Researcher: The target is a DUF6894 domain-containing protein from Methylobacterium: MALYFFEVADPEFSIRDFDGTECTDGNAALEEALRTLCEVAADQPEKYNGRPLRIDVLDDSQRNVFSCEIQLTTTVHALNRLRSAA

The starting binder is a nanobody, numbered sequentially along its chain: EVQLLESGGGEVQPGGSLRLSCAASGFTLSEKDMSWYRQAPGKQREWVSTIYYSGTIKYAESVKGRFTISRDNAKNTLYLQMSSLRAEDTAVYYCAKLYLFSINPENPSDVIAYWGQGTLVTVKP

Predicted complex (target, then binder):
Amino acid sequence: MALYFFEVADPEFSIRDFDGTECTDGNAALEEALRTLCEVAADQPEKYNGRPLRIDVLDDSQRNVFSCEIQLTTTVHALNRLRSAA
Amino acid sequence: EVQLLESGGGEVQPGGSLRLSCAASGFTLSEKDMSWYRQAPGKQREWVSTIYYSGTIKYAESVKGRFTISRDNAKNTLYLQMSSLRAEDTAVYYCAKLYLFSINPENPSDVIAYWGQGTLVTVKP
Repeated sequence: MALYFFEVADPEFSIRDFDGTECTDGNAALEEALRTLCEVAADQPEKYNGRPLRIDVLDDSQRNVFSCEIQLTTTVHALNRLRSAA
Repeated sequence: EVQLLESGGGEVQPGGSLRLSCAASGFTLSEKDMSWYRQAPGKQREWVSTIYYSGTIKYAESVKGRFTISRDNAKNTLYLQMSSLRAEDTAVYYCAKLYLFSINPENPSDVIAYWGQGTLVTVKP
């Protein structure tokens, strides 16, 4: 068991984790960070379409040991409407 | 799509009671940590109570003994029963779905959450 800190950010906000979370190890902390990113984005997919959400995982020495980011992207393929304008 | 719809707010006399409801859709409410927060005009958002997915319950000291958080899993609805209401309880009350790293819900600036729209509670002077 070790103490890890999760700092969450997007371009408009950041949340500092002052208390930390006990995790079995660094892999467990990474897995929790990844799962959380997916859940947050799935709850508000339009908000995070083109807007990154990041979690930085820090160890008990305040070293950043993992950084995880999710960003949905959408490509809209244009219809050939320009032909009707010509 | 996730939605949280609060209701039950209104005007009440000091010493009165109200029950707030938060109807959840798009997820199973009993599988998540759920909280009530409140924000009085000109003040920062304040934590009120949390019910963890396990059923463990915590309250802010200012409401302990007067407010009761509960959930009805069949209706997918979170409740806040408020009694012995005081003028300082006047606020917009928010339902919140907490994510995994909200182990300190007592500090709203340390919380990432999905927020409801809020319901106004006014305790008359």

How does it sit?

Modeller: All structures and binding effects here are predictions, not experimental findings. Binder K32 in CDR1 forms a salt bridge with target E39, and K97 in CDR3 pairs with E39 and D43. Binder Y99 lies against target E39, V40 and D43, hydrogen-bonding to D43, which V2 and Y114 also touch. Binder L100 meets target E32, F101 rests on target F6, E32, A33, T36 and I55, and I112 covers target V8, F13 and I15.

Researcher: What are the binder substitutions N104→S and V111→I likely to do to binding?

Modeller: Likely enhance it, so both enter the working design. S104 gives up a faint contact with target D19, and I111 only grazes target I15, as valine does. The contacts don't explain the gain.

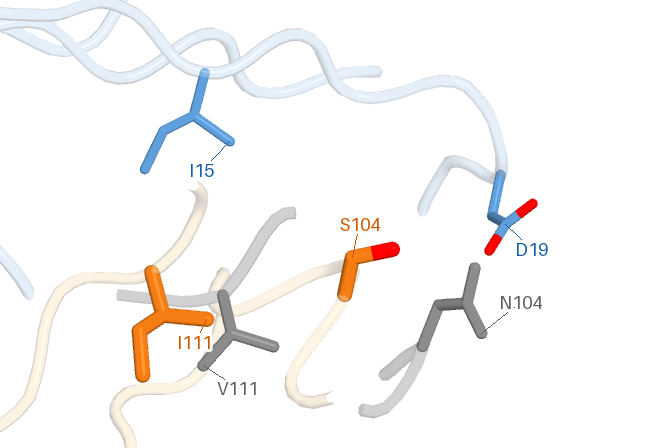
V111→I and N104→S near target I15 and D19, with old side chains gray, new ones orange and target residues blue. In every panel, a dashed line is a polar contact in that particular model; the discussion ignores those that don't recur across predictions.

Researcher: Do Y99→R, L100→G and I112→K reduce affinity?

Modeller: Yes, predicted affinity falls sharply, and no reliable pose emerges. The round removes the ring over target V40 and the side chain meeting target E32, and puts a charge at a hydrophobic patch. Any of these could hurt.

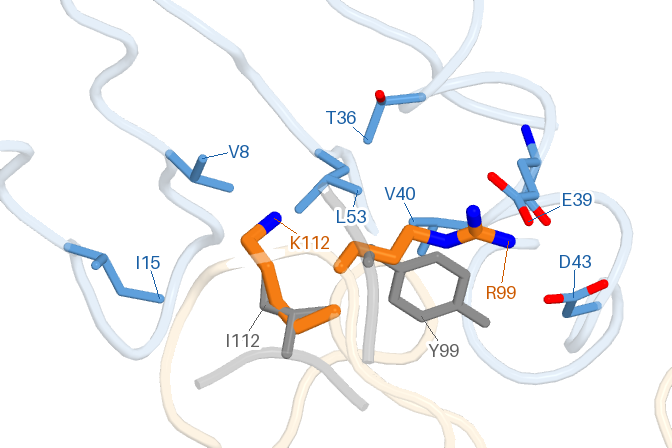
Y99→R and I112→K, overlaid on the earlier pose, near target V8, I15, V40 and D43.

Researcher: How does a variant with Y99→N, I111→V and Y114→L fare against the working design?

Modeller: It is predicted to fare far worse, with no dependable placement. Position 111 merely reverts, so losing the tyrosines around target D43 is the likelier cause.

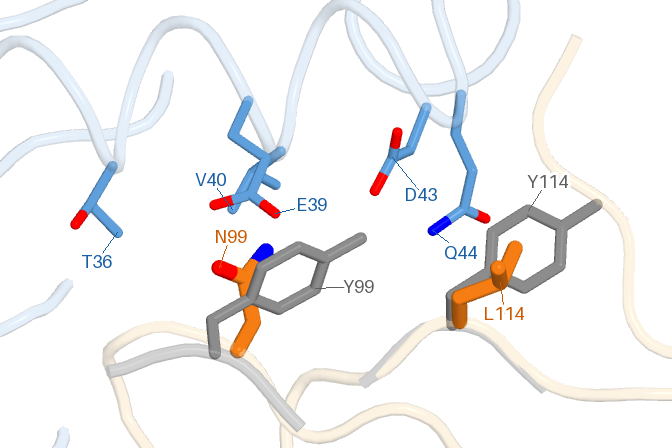
Y99→N and Y114→L, overlaid on the earlier pose, near target E39, D43 and Q44.

Researcher: What are I103→P, A113→R and Y114→R likely to do?

Modeller: Likely diminish binding. R114 only skims target D43 and Q44, where tyrosine sits snugly, and positions 103 and 113 lose their faint contacts. Binder S109 and I111 settle against target I15, but I112 leaves target V40. The lost packing may outweigh the new.

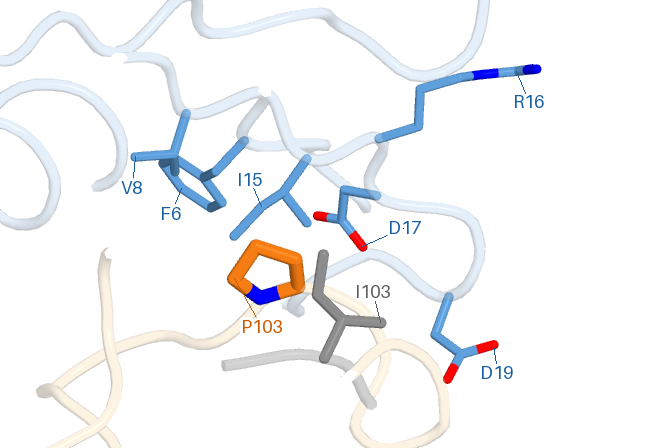
I103→P near target I15, D17 and D19.

Researcher: Do I103→H, D110→N and I112→V reduce affinity?

Modeller: Yes, the predicted drop is large, and the pose is uncertain. Binder I103 and D110 are peripheral, whereas I112 touches target V8, F13, I15 and V40. Valine may underfill that patch, though its effect isn't isolated.

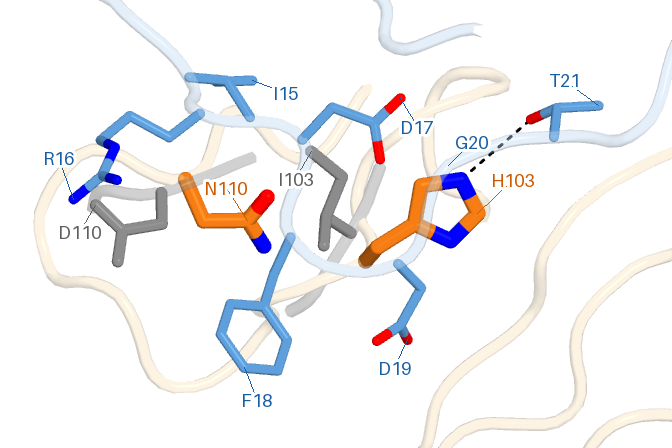
I103→H and D110→N near target I15, D17 and D19.

Researcher: How does the combination K97→H, I103→K and I111→E fare?

Modeller: Far worse in the prediction, without a settled pose. Histidine is shorter than lysine and mostly neutral, so it probably cannot keep the salt bridges to target E39 and D43. The other two positions have little contact to lose.

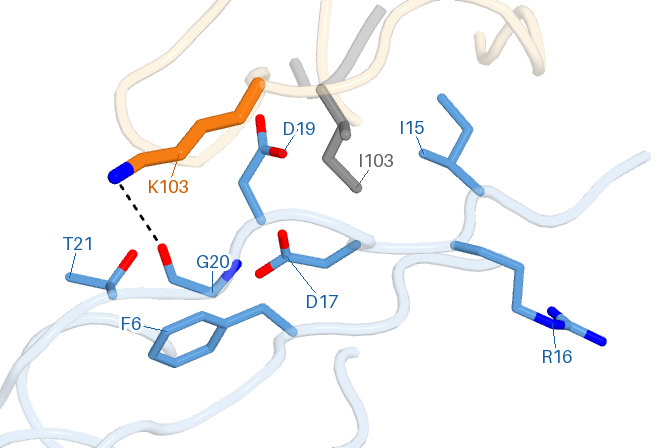
I103→K near target R16, D17 and D19.

Researcher: What should Y99→N, F101→L and I103→N do to binding?

Modeller: Likely weaken it. N99 hydrogen-bonds to target E39 but loses D43, L101 no longer reaches target A33 or I55, and I112 leaves target V40. New hydrogen bonds from N103 to target T21 and from the L100 backbone to target E39 apparently don't compensate.

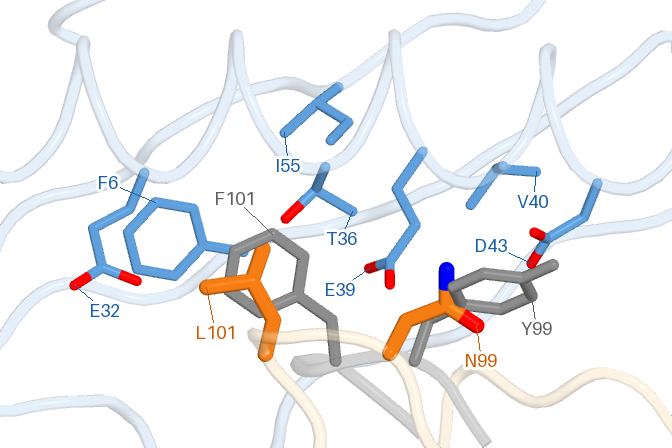
F101→L and Y99→N near target F6, T36, E39 and D43.

Researcher: Do K32→Y, K97→T and I103→K lower affinity?

Modeller: Yes, it is expected to fall steeply, and no trustworthy pose remains. Both lysines facing target E39 are gone, and one at position 103 presumably cannot stand in for them.

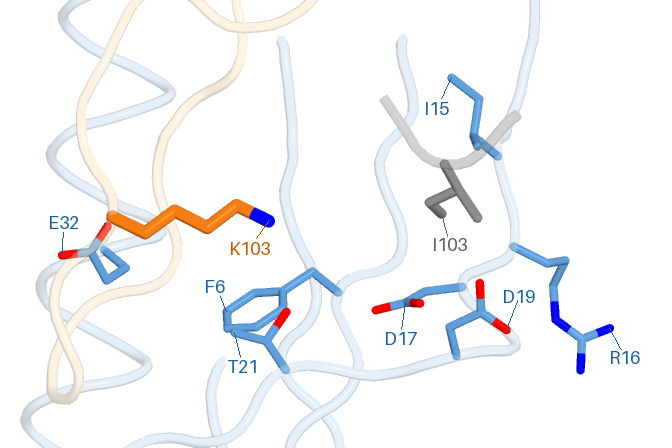
I103→K, overlaid on the earlier pose, near target D17 and D19.

Researcher: How do Y99→F, D110→E and I111→T compare with the working design?

Modeller: Predicted binding is much poorer, and the placement is unresolved. Phenylalanine keeps the ring but lacks the hydroxyl, suggesting that the hydrogen bond to target D43 matters. The two substitutions beside target I15 could also contribute.

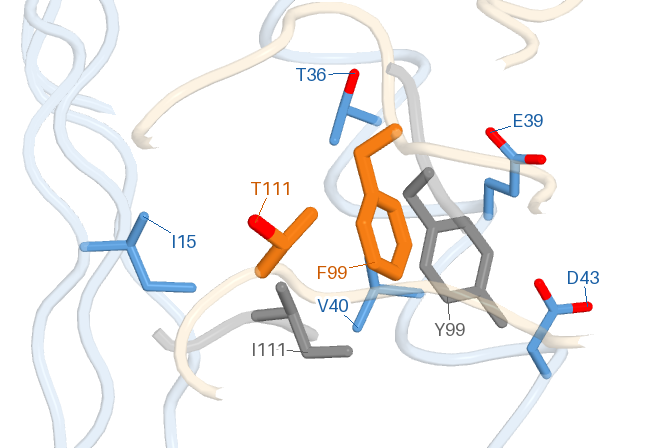
Y99→F and I111→T near target I15, V40 and D43.

Researcher: What are S109→D and I112→L likely to do to binding?

Modeller: Likely little, so neither is kept. D109 brushes target I15, while L112 retains target F13 and V40 but loses V8 and I15. A similarly sized aliphatic side chain seems acceptable here.

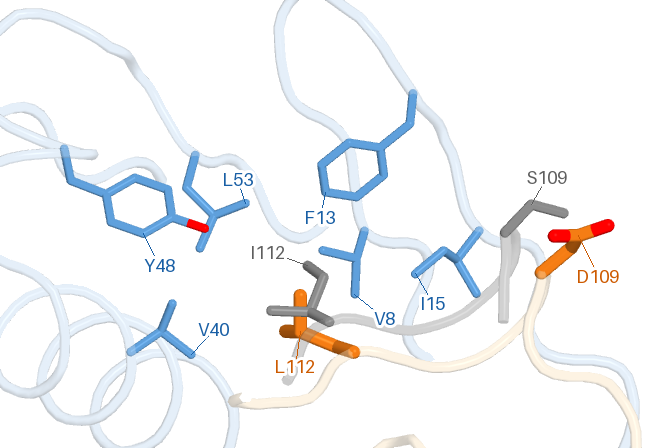
I112→L and S109→D near target F13, I15 and V40.

Researcher: Do F101→V, I103→L and S109→N reduce affinity?

Modeller: No, predicted affinity stays about level, and the working design stands. V101 keeps target F6 and T36 but loses E32, A33 and I55. L103 now rests against target D17, perhaps offsetting that, while N109 grazes target I15.

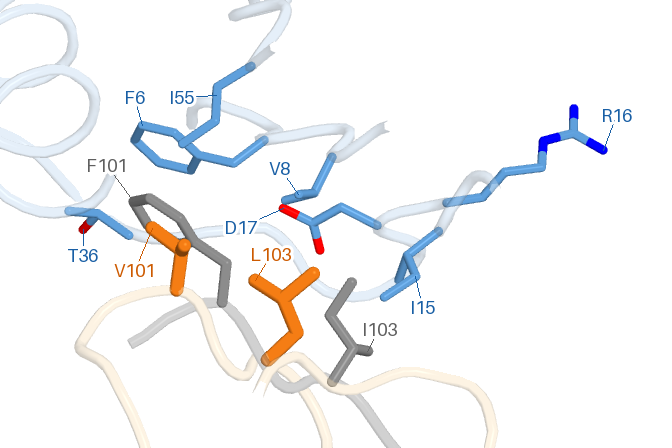
F101→V and I103→L near target F6, D17 and T36.

Researcher: How does a variant with Y99→H, L100→H and I112→F fare?

Modeller: It is computed to fare far worse, with no clear pose. The histidines may poorly replace the contacts along the target's helix from E32 to D43, and phenylalanine may crowd the patch around target V8.

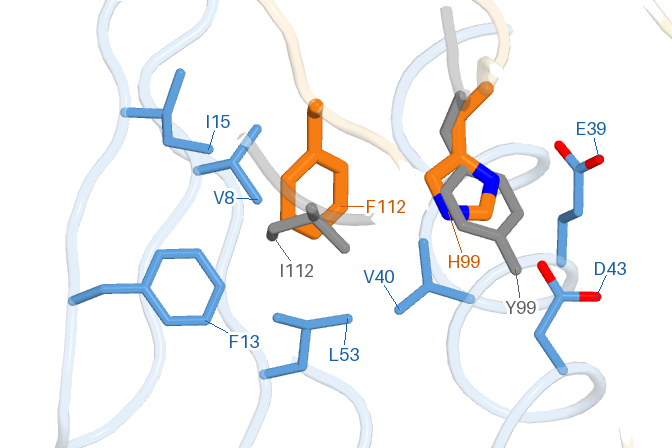
I112→F and Y99→H near target V8, F13, V40 and D43.

Researcher: What is the likely effect of Y99→K and F101→W?

Modeller: Likely much weaker binding, and the binder can't be placed reliably. Lysine could complement target E39 and D43, but lacks tyrosine's flat ring, and tryptophan may be too bulky beside target F6. The two effects aren't separable.

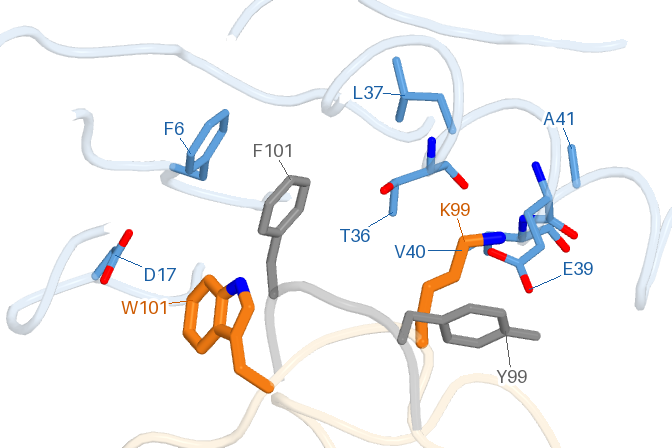
F101→W and Y99→K, overlaid on the earlier pose, near target F6, T36 and E39.

Researcher: Do K32→H, Y99→L and I103→D cost affinity?

Modeller: Yes, a great deal in the prediction, leaving the pose in doubt. The salt bridge to target E39 and hydrogen bond to D43 probably go, and the new aspartate may repel target D17 and D19.

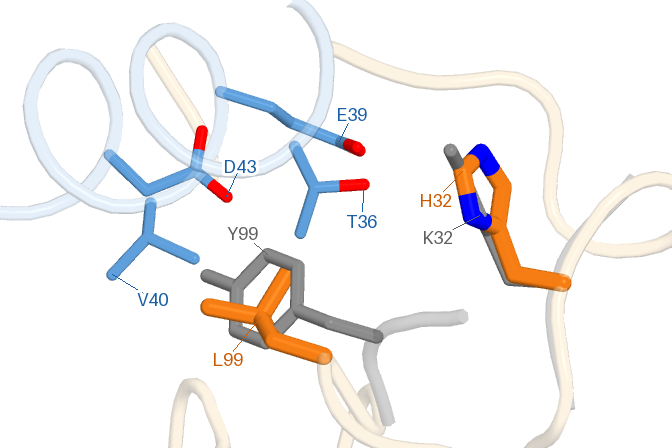
Y99→L and K32→H, overlaid on the earlier pose, near target E39, V40 and D43.

Researcher: How does the combination Y53→K, T56→S and I112→L fare?

Modeller: It is predicted to fare better, and all three join the working design. Neither CDR2 position, 53 or 56, holds a stable contact before or after, and L112 keeps only target V40 from isoleucine's patch. The contacts leave this improvement unexplained.

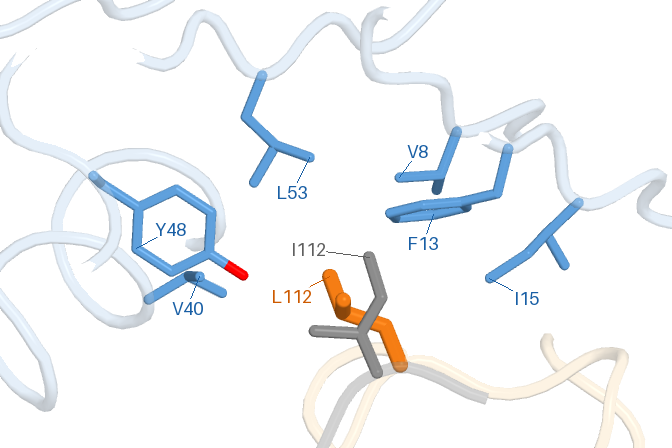
I112→L near target V8, F13, I15 and V40.

Researcher: What are L29→I, S54→D and I103→P likely to do?

Modeller: Likely enhance binding, and all are carried forward. None has a lasting target contact before or after, but the pose shifts: binder F101 gains target I15 and D17, and N107 gains target F18. Proline may reshape CDR3, though it also appears in an earlier losing round, so any benefit may depend on its companions.

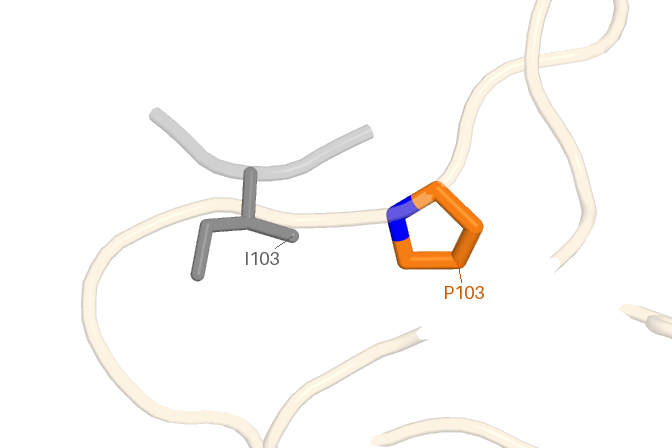
I103→P, with the old binder laid onto the new pose and no target residue close enough to draw.

Researcher: Do K97→Y, Y99→W and N107→W reduce affinity?

Modeller: Yes, modelled affinity drops greatly, with no convincing pose. The round removes the charge paired with target E39 and D43, the tyrosine bonded to D43, and an asparagine that touches target F18 and hydrogen-bonds to D19. The bulkier replacements probably cannot reproduce those interactions.

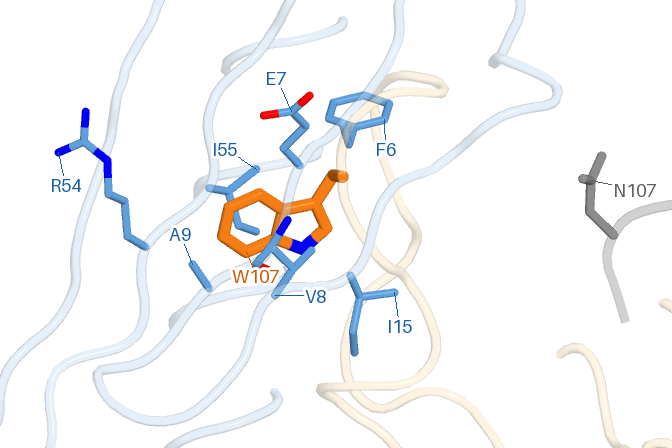
N107→W, overlaid on the earlier pose, near target F6, V8 and I15.

Researcher: Which design comes out best overall?

Modeller: The one carrying L29→I, Y53→K, S54→D, T56→S, I103→P, N104→S, V111→I and I112→L. It is predicted to bind far better than the start, with moderate confidence in its interface. Its sequence is: EVQLLESGGGEVQPGGSLRLSCAASGFTISEKDMSWYRQAPGKQREWVSTIYKDGSIKYAESVKGRFTISRDNAKNTLYLQMSSLRAEDTAVYYCAKLYLFSPSPENPSDILAYWGQGTLVTVKP

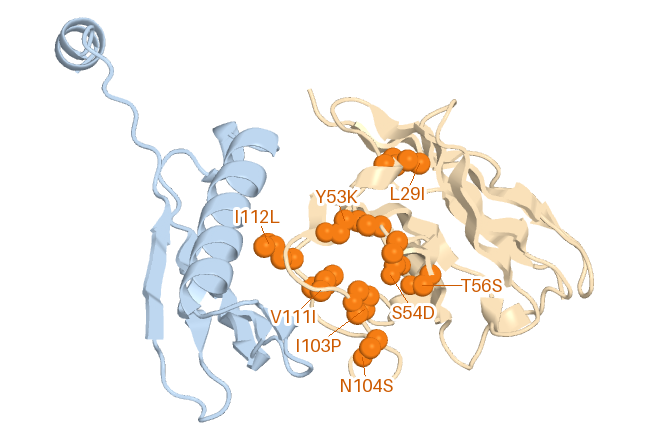
The whole final complex, with the target pale blue, the binder pale orange and side chains that differ from the start as orange spheres.

Researcher: What does this target want from a binder?

Modeller: The predictions favor lysines at binder positions 32 and 97, facing the target's acidic helix at E39 and D43. They favor tyrosine at 99, offering both a ring and a hydrogen bond, and at 114, beside target Q44.

Hydrophobic side chains suit the neighboring surface. In the final pose, binder L100 meets target F6, E32, T36 and I55, F101 meets target F6 and I15 through D17, and L112 meets target V8 and V40. Isoleucine also serves at 112, and valine is tolerated at 101 in one combination. Small polar residues, binder S104 and N107, hydrogen-bond to target D19.

The predictions disfavor removing those lysines, replacing Y99, or putting a charged, aromatic or smaller side chain at 112. Because the substitutions come in groups, each of these preferences is an inference.